User: A histidine with aspartates nearby marks the site on this phage protein from bacteria. How does a nanobody meet it?

The target sequence is: MRKFRKKPVVIEAVQYTRNGLQAEQAAQWCGGDQTDNGCIIHTLEGDHLANYGDWIIKGVNGEFYPCKPDIFAKTYEDA

The starting nanobody is: QVQLVESGGGLVQAGGSLRLSCAASGFTLSGYSTYWYRQAPGKEREWVAAILRGEDSERYADSVKGRFTISRDNAKNTVYLQMNSLKPEDTAVYYCNVKRRSEDYTVEDYWGQGTQVTVSA

Computed backbone of the complex, before any changes:
């Protein structure tokens, strides 16, 4: 088994919150849909709910996906 | 040639039930997330329910949880909204909407014409 190190990347992300204007801007940014439960994120392989408090991440290939806040804190830092 | 047609609306007394249908032609519904929205006169359109592409998870607005059920019949290329325990507040035009992120990263977005639901006291 060989070991590898992942190349560092800078991504764009926004936290989905209950602030109405911020939530609307986040949904427009990712092309998602606002619901009572959070924001529906459309991905190539399926659609997922970003709950309130989750981060919406724009990946290096331009695809959007949700990330739990505790995982986001472990994985990302300010660039 | 892509078309969504809602049906099953009508007049019903409070406490009654209706089943709405959203039938698709020109594309396969299972490749899309399907949403139900509704709009009462003088109000903003509001989200009601969704069945999400992929794992087919169902989501409901708080105001309809426990009363409405969304489902999809792939053989008939149709999504249903079963509405039970109807209230006058459910009176609205109900719209079917489908969405999918395509491989060029744009979001496909199609709407039906709507079907009227009227719930009398």
């Amino acid at each position: 088994m060989r070991k590898f190190r992942k190349k560092p990347v800078v991504i764009e992300a926004v936290q989905y919150t209950r602030n109405g204007l911020q939530a609307e801007q986040a949904a427009q940014w990712c092309g998602g849909d606002q619901t009572d439960n959070g924001c529906i994120i459309h991905t190539l392989e399926g659609d997922h709910l970003a709950n309130y408090g989750d981060w919406i991440i724009k990946g290096v290939n331009g695809e959007f996906y949700p990330c739990k806040p505790d995982i986001f804190a472990k994985t990302y830092e300010d660039a | 040639q892509v078309q969504l047609v809602e049906s099953g609306g009508g007049l019903v007394q409070a406490g009654g039930s209706l089943r709405l249908s959203c039938a698709a032609s020109g594309f396969t519904l299972s490749g899309y997330s399907t949403y139900w929205y509704r709009q009462a006169p003088g109000k903003e359109r509001e989200w009601v329910a969704a069945i999400l592409r992929g794992e087919d998870s169902e989501r409901y607005a708080d105001s309809v949880k426990g009363r409405f059920t969304i489902s999809r019949d792939n053989a008939k290329n149709t999504v249903y909204l079963q509405m039970n325990s109807l209230k006058p507040e459910d009176t609205a035009v109900y719209y079917c909407n489908v969405k999918r992120r395509s491989e060029d990263y744009t979001v496909e977005d199609y709407w039906g014409q709507g079907t009227q639901v009227t719930v009398s006291a």

Model: Nanobody Tyr35, Lys99 and Arg101 gather around that histidine, target His42. Tyr35 and Lys99 also engage target Asp33, while nanobody Ser33 and Arg53 meet target Asp47. Numbering is sequential along each chain, not an antibody scheme. All structures and outcomes here are computed, and none has been checked by experiment.

User: What does p.Tyr105Asn do in the nanobody's CDR3?

Model: It is a predicted gain and becomes the current lead. The tyrosine rests against target Leu44, Gly62 and Glu63, whereas asparagine hydrogen-bonds to the Gly62 backbone. A small polar group seems to suit this spot better than a ring.

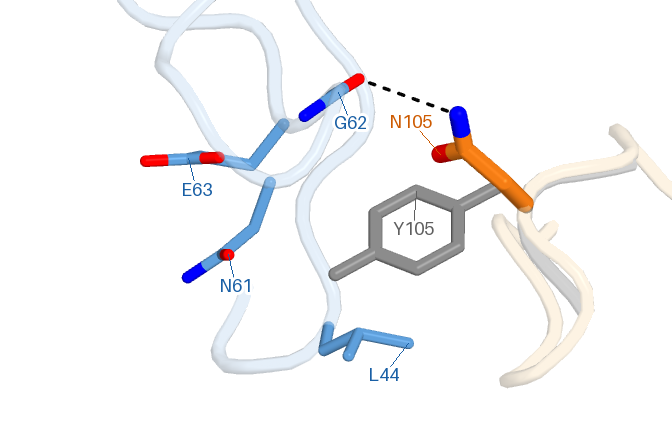
p.Tyr105Asn beside target Leu44, Asn61, Gly62 and Glu63, with the old side chain gray, the new one orange and target residues blue. Each close-up shows one of several predicted models, with close polar atoms joined by dashes; the text follows the consensus of the predictions, so the two can differ.

User: And p.Ser33Arg/p.Tyr35Gln/p.Asn105His on that lead?

Model: This mutant underperforms badly in silico. The replaced residues hydrogen-bond to target Asp47, Asp33 and Gly62, respectively. No reliable binding arrangement emerges without them, and the blame cannot be divided.

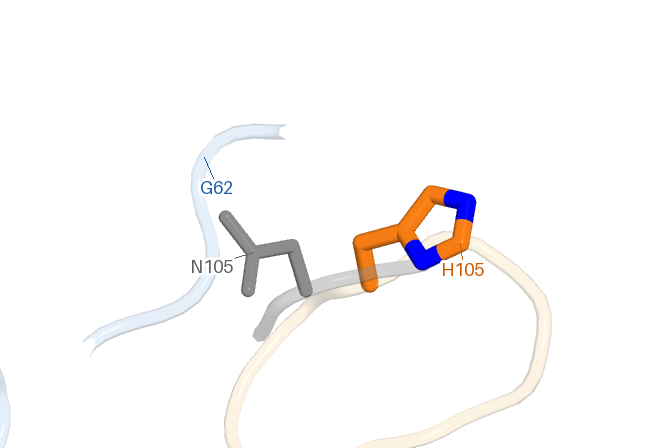
p.Asn105His near target Gly62, with the mutant overlaid on the earlier pose.

User: What about p.Leu29Ser/p.Ser30Arg/p.Val107Lys?

Model: A large predicted loss, again with an uncertain placement. CDR1 residues Leu29 and Ser30 have no lasting target contact, while Val107 in CDR3 lies against target Gly31. Altered loop shape or a misplaced charge could be responsible.

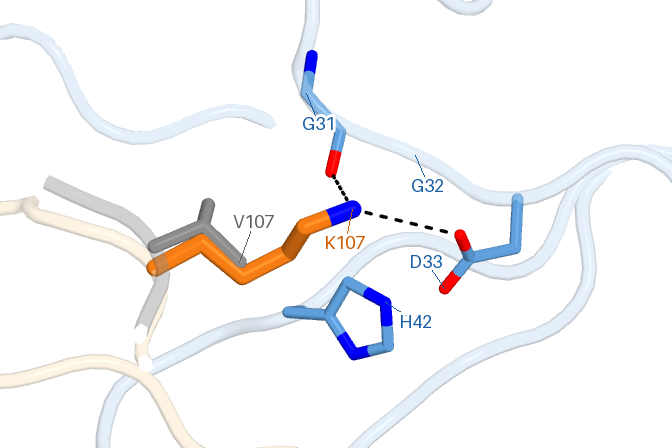
p.Val107Lys with target Gly31, Gly32, Asp33 and His42.

User: How does p.Tyr35Lys fare in CDR1?

Model: It is expected to hurt. Lysine trades the hydrogen bond to target Asp33 for a salt bridge and still touches Ile40, but loses the ring's contact with His42. Nanobody Arg53 also loses its backbone bonds to the target.

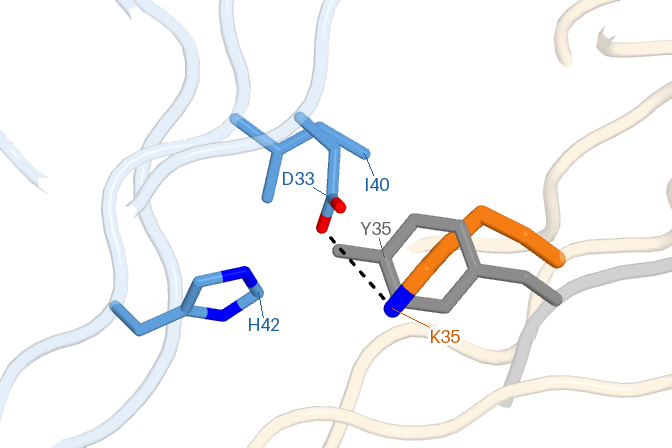
p.Tyr35Lys with target Asp33, Ile40 and His42.

User: And p.Arg59His in CDR2?

Model: It outperforms the current lead in silico and replaces it. Both side chains touch target Leu49, but nanobody Leu52 now reaches target His48, and nanobody Tyr60 and Lys65 hydrogen-bond to target Asn37. The shorter residue may let its neighbours settle closer.

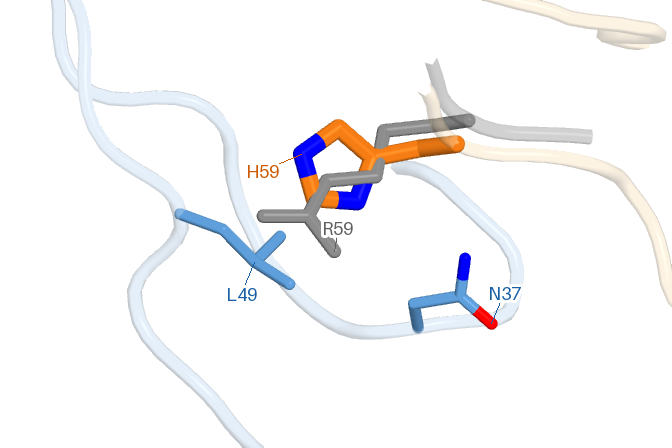
p.Arg59His with target Asn37 and Leu49.

User: What happens with p.Ser102Asn?

Model: A predicted loss. Either CDR3 residue only grazes target Leu44. Nanobody Val107 loses contact with target Gly31, but the contacts offer no clear cause.

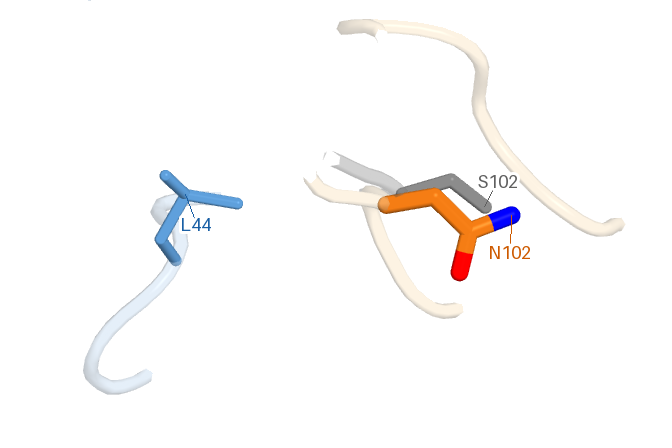
p.Ser102Asn beside target Leu44.

User: What about p.Arg53Asn in CDR2?

Model: It is expected to hurt severely. Arginine forms a salt bridge with target Asp47, pairs with it backbone to backbone, lies against Gly46 and hydrogen-bonds to the Thr43 and Leu44 backbones. Asparagine manages only a bond to the Asp47 backbone, apparently too little to replace that network.

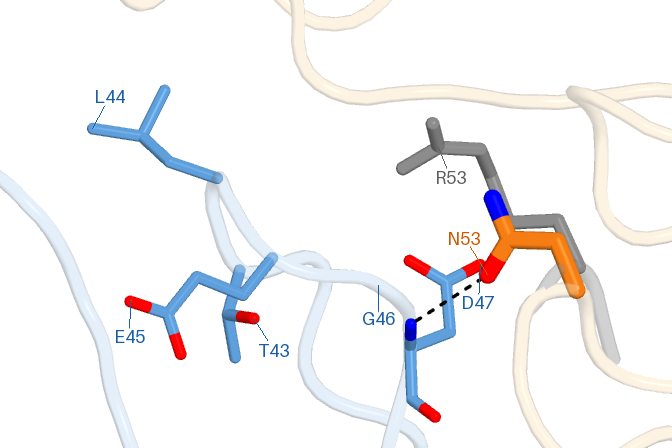
p.Arg53Asn along target Thr43 to Asp47.

User: How does p.Tyr35Lys do with His59 in place?

Model: It underperforms in silico here too. Lysine again gains the salt bridge to target Asp33 and gives up His42. This time nanobody Arg53 loses its salt bridge, and Lys65 its bond to target Asn37.

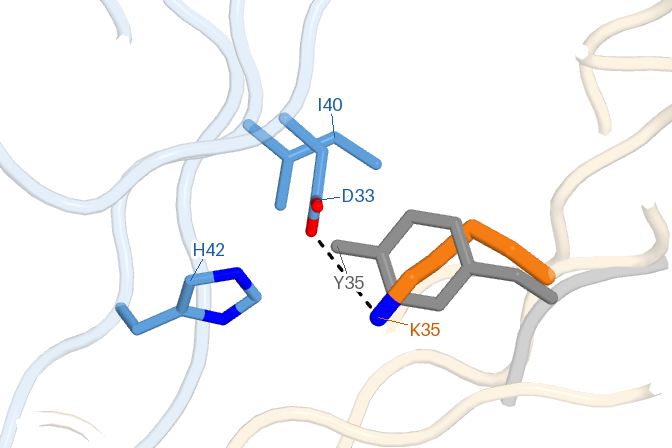
p.Tyr35Lys with target Asp33, Ile40 and His42.

User: And p.Tyr35Lys/p.Glu55Asp/p.Val107Ile?

Model: A predicted gain, so all three changes enter the current lead. Lys35 makes the same trade as before, position 55 in CDR2 stays clear of the target, and Ile107 touches target Gly31 and His42, as valine does in the preceding lead. Nanobody Lys99 adds a bond to the target Gly32 backbone. Since Lys35 alone is unfavorable, its companions presumably matter, though the contacts do not show how.

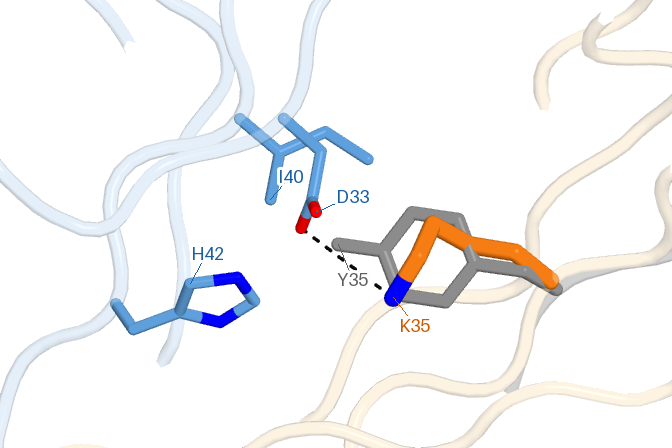
p.Tyr35Lys in the combined mutant, with target Asp33, Ile40 and His42.

User: What does p.Arg101Ser do in CDR3?

Model: It brings a large predicted loss. Arginine hydrogen-bonds to the backbones of target Cys30 and His42 and lies against His42, Thr43 and Phe64. Serine keeps only the His42 packing, probably being too short to span the rest. Nanobody Ile107 also loses His42.

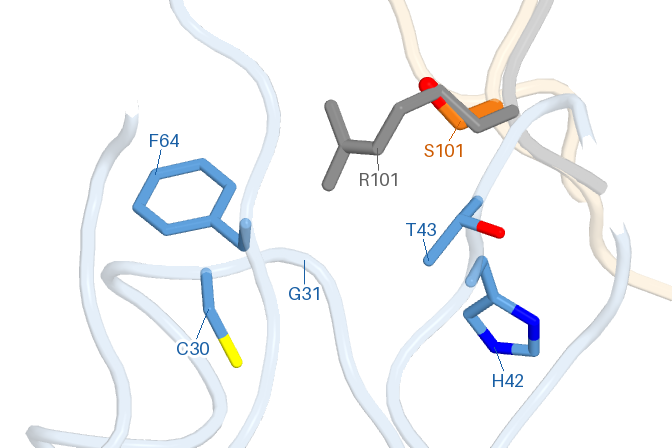
p.Arg101Ser with target Cys30, Gly31, His42, Thr43 and Phe64.

User: What about p.Lys35Tyr/p.Arg53Ile/p.Glu103Tyr?

Model: Together they are expected to hurt. Tyr35 recovers target His42, and Tyr103 in CDR3 packs against target Leu44, which glutamate hardly reaches. Ile53 keeps the backbone pairing with target Asp47 but loses the salt bridge and the bonds to Thr43 and Leu44, which may outweigh the added packing.

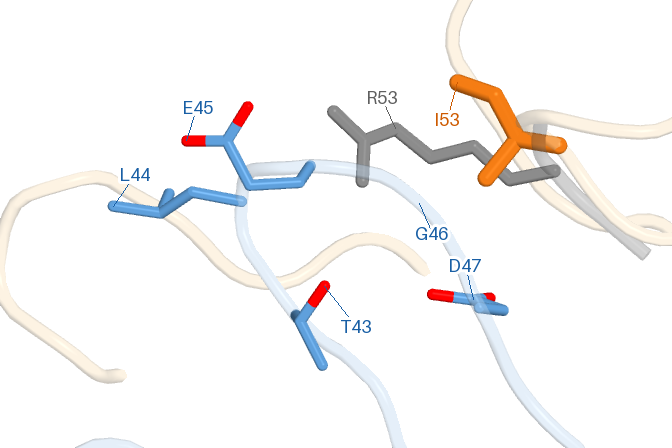
p.Arg53Ile along target Thr43 to Asp47.

User: And p.Ser33Asn in CDR1?

Model: It underperforms by a wide margin in silico. Serine hydrogen-bonds to target Asp47, but asparagine bonds to target Asp33 instead. The nanobody shifts, pulling its Leu52 off target Asp47 and His48. The larger side chain seems not to fit the original arrangement.

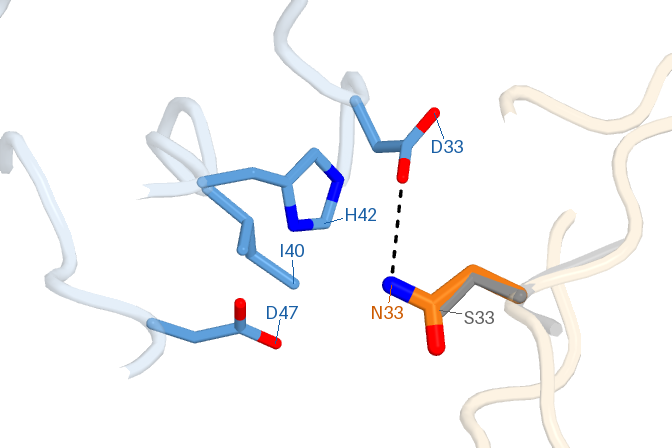
p.Ser33Asn with target Asp33, Ile40, His42 and Asp47, the earlier binder overlaid on the new pose.

User: How does p.Lys35Phe/p.Arg53His/p.His59Asp fare?

Model: The prediction is roughly a tie, and the current lead stays. Phe35 gives up the salt bridge to target Asp33 but touches His42. His53 loses arginine's polar side-chain contacts, yet keeps the Asp47 backbone pairing and lies against target Glu45 and Gly46. Asp59 leaves target Leu49 to hydrogen-bond with Thr35 and Asn37. Gains and losses may cancel.

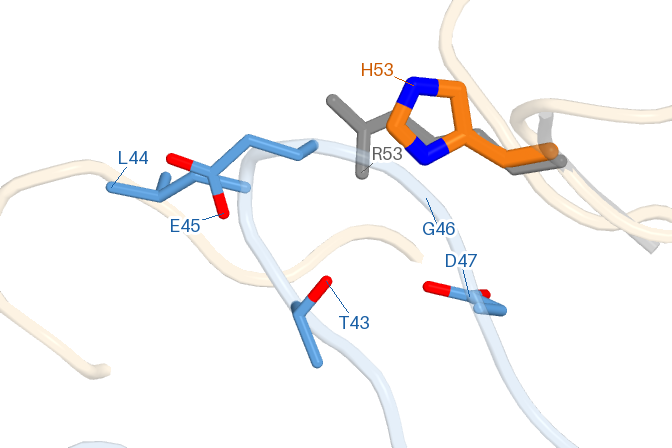
p.Arg53His along target Thr43 to Asp47.

User: What about p.Leu52Ile/p.Arg53Ile/p.His59Arg?

Model: This CDR2 mutant is a large predicted loss. Ile52 keeps target Ile40 but exchanges Asp47 and His48 for Leu49, Ile53 merely brushes Asp47, and Arg59 moves from Leu49 to Asn37. The loop's hold around Asp47 appears to loosen, though no single change can be blamed.

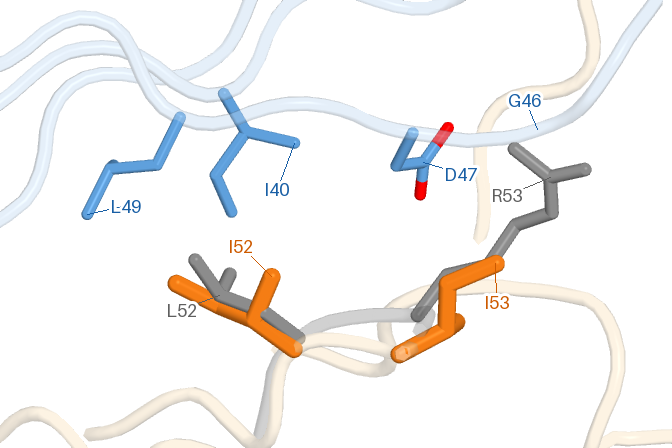
p.Arg53Ile and p.Leu52Ile with target Ile40, Gly46, Asp47 and Leu49, the earlier binder overlaid on the new pose.

User: And p.Asp55Asn?

Model: It makes little predicted difference and is not kept. Aspartate has no stable target contact and asparagine only skims target Asp47, so this charge seems unimportant.

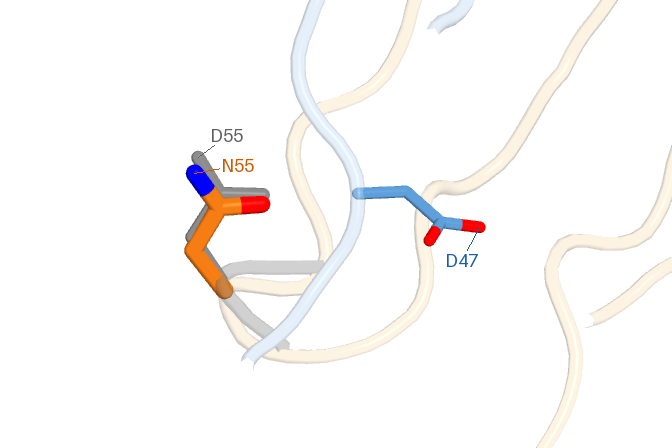
p.Asp55Asn near target Asp47.

User: What does p.Ser33Asp do?

Model: It is expected to hurt greatly. The hydrogen bond to target Asp47 gives way to a negative charge close to both target Asp33 and Asp47. Repulsion likely outweighs the new contact with His42, and nanobody Leu52 and His59 lose target His48 and Leu49, respectively.

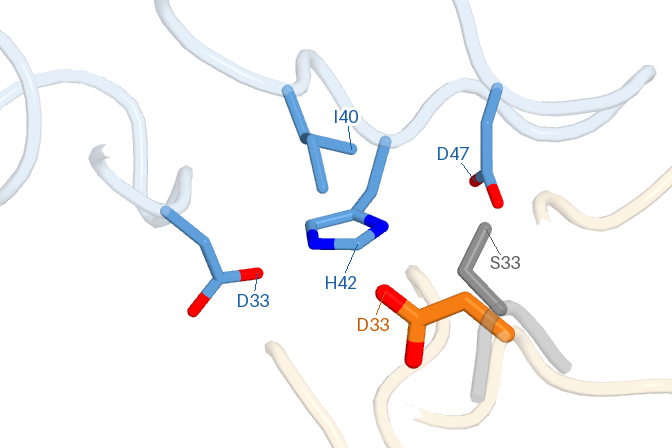
p.Ser33Asp with target Asp33, Ile40, His42 and Asp47.

User: Which design comes out best overall?

Model: The one carrying p.Tyr35Lys/p.Glu55Asp/p.Arg59His/p.Tyr105Asn/p.Val107Ile. It far outperforms the starting nanobody in silico, and its interface is modelled with confidence.

Its sequence is: QVQLVESGGGLVQAGGSLRLSCAASGFTLSGYSTKWYRQAPGKEREWVAAILRGDDSEHYADSVKGRFTISRDNAKNTVYLQMNSLKPEDTAVYYCNVKRRSEDNTIEDYWGQGTQVTVSA

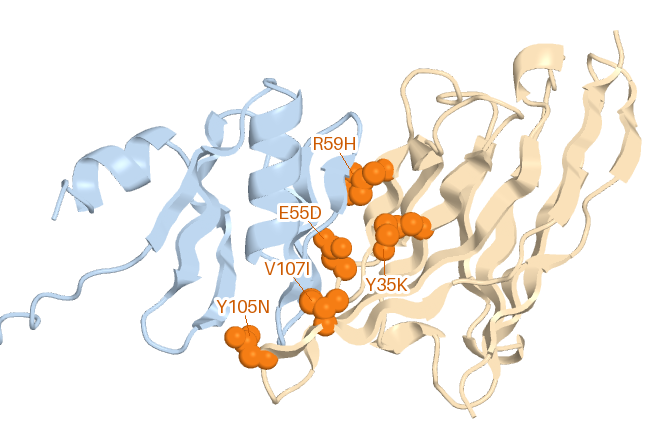
The whole complex, with the target pale blue, the nanobody pale orange and side chains that differ from the start as orange spheres.

User: So what does this target want from a binder?

Model: The predictions favor long, positive side chains that reach its aspartates and exposed backbone: Arg53 at target Asp47, Thr43 and Leu44, and Arg101 at target Cys30 and His42. Nanobody Lys99 pairs with target Asp33, though it is never varied. Between the aspartates, position 33 does best as a small, neutral serine.

Around that core, the predictions favor Asn105 against the target Gly62 backbone and His59 over arginine beside target Leu49, with nanobody Leu52 and Ile107 supplying hydrophobic packing. Position 35 depends on context, as lysine wins over tyrosine only alongside other changes.

Avoid a larger or acidic residue at nanobody position 33, and avoid shortening Arg101. Replacing Arg53 is also risky: histidine there breaks even only within a combined mutant, and every other mutant at that position is a predicted loss.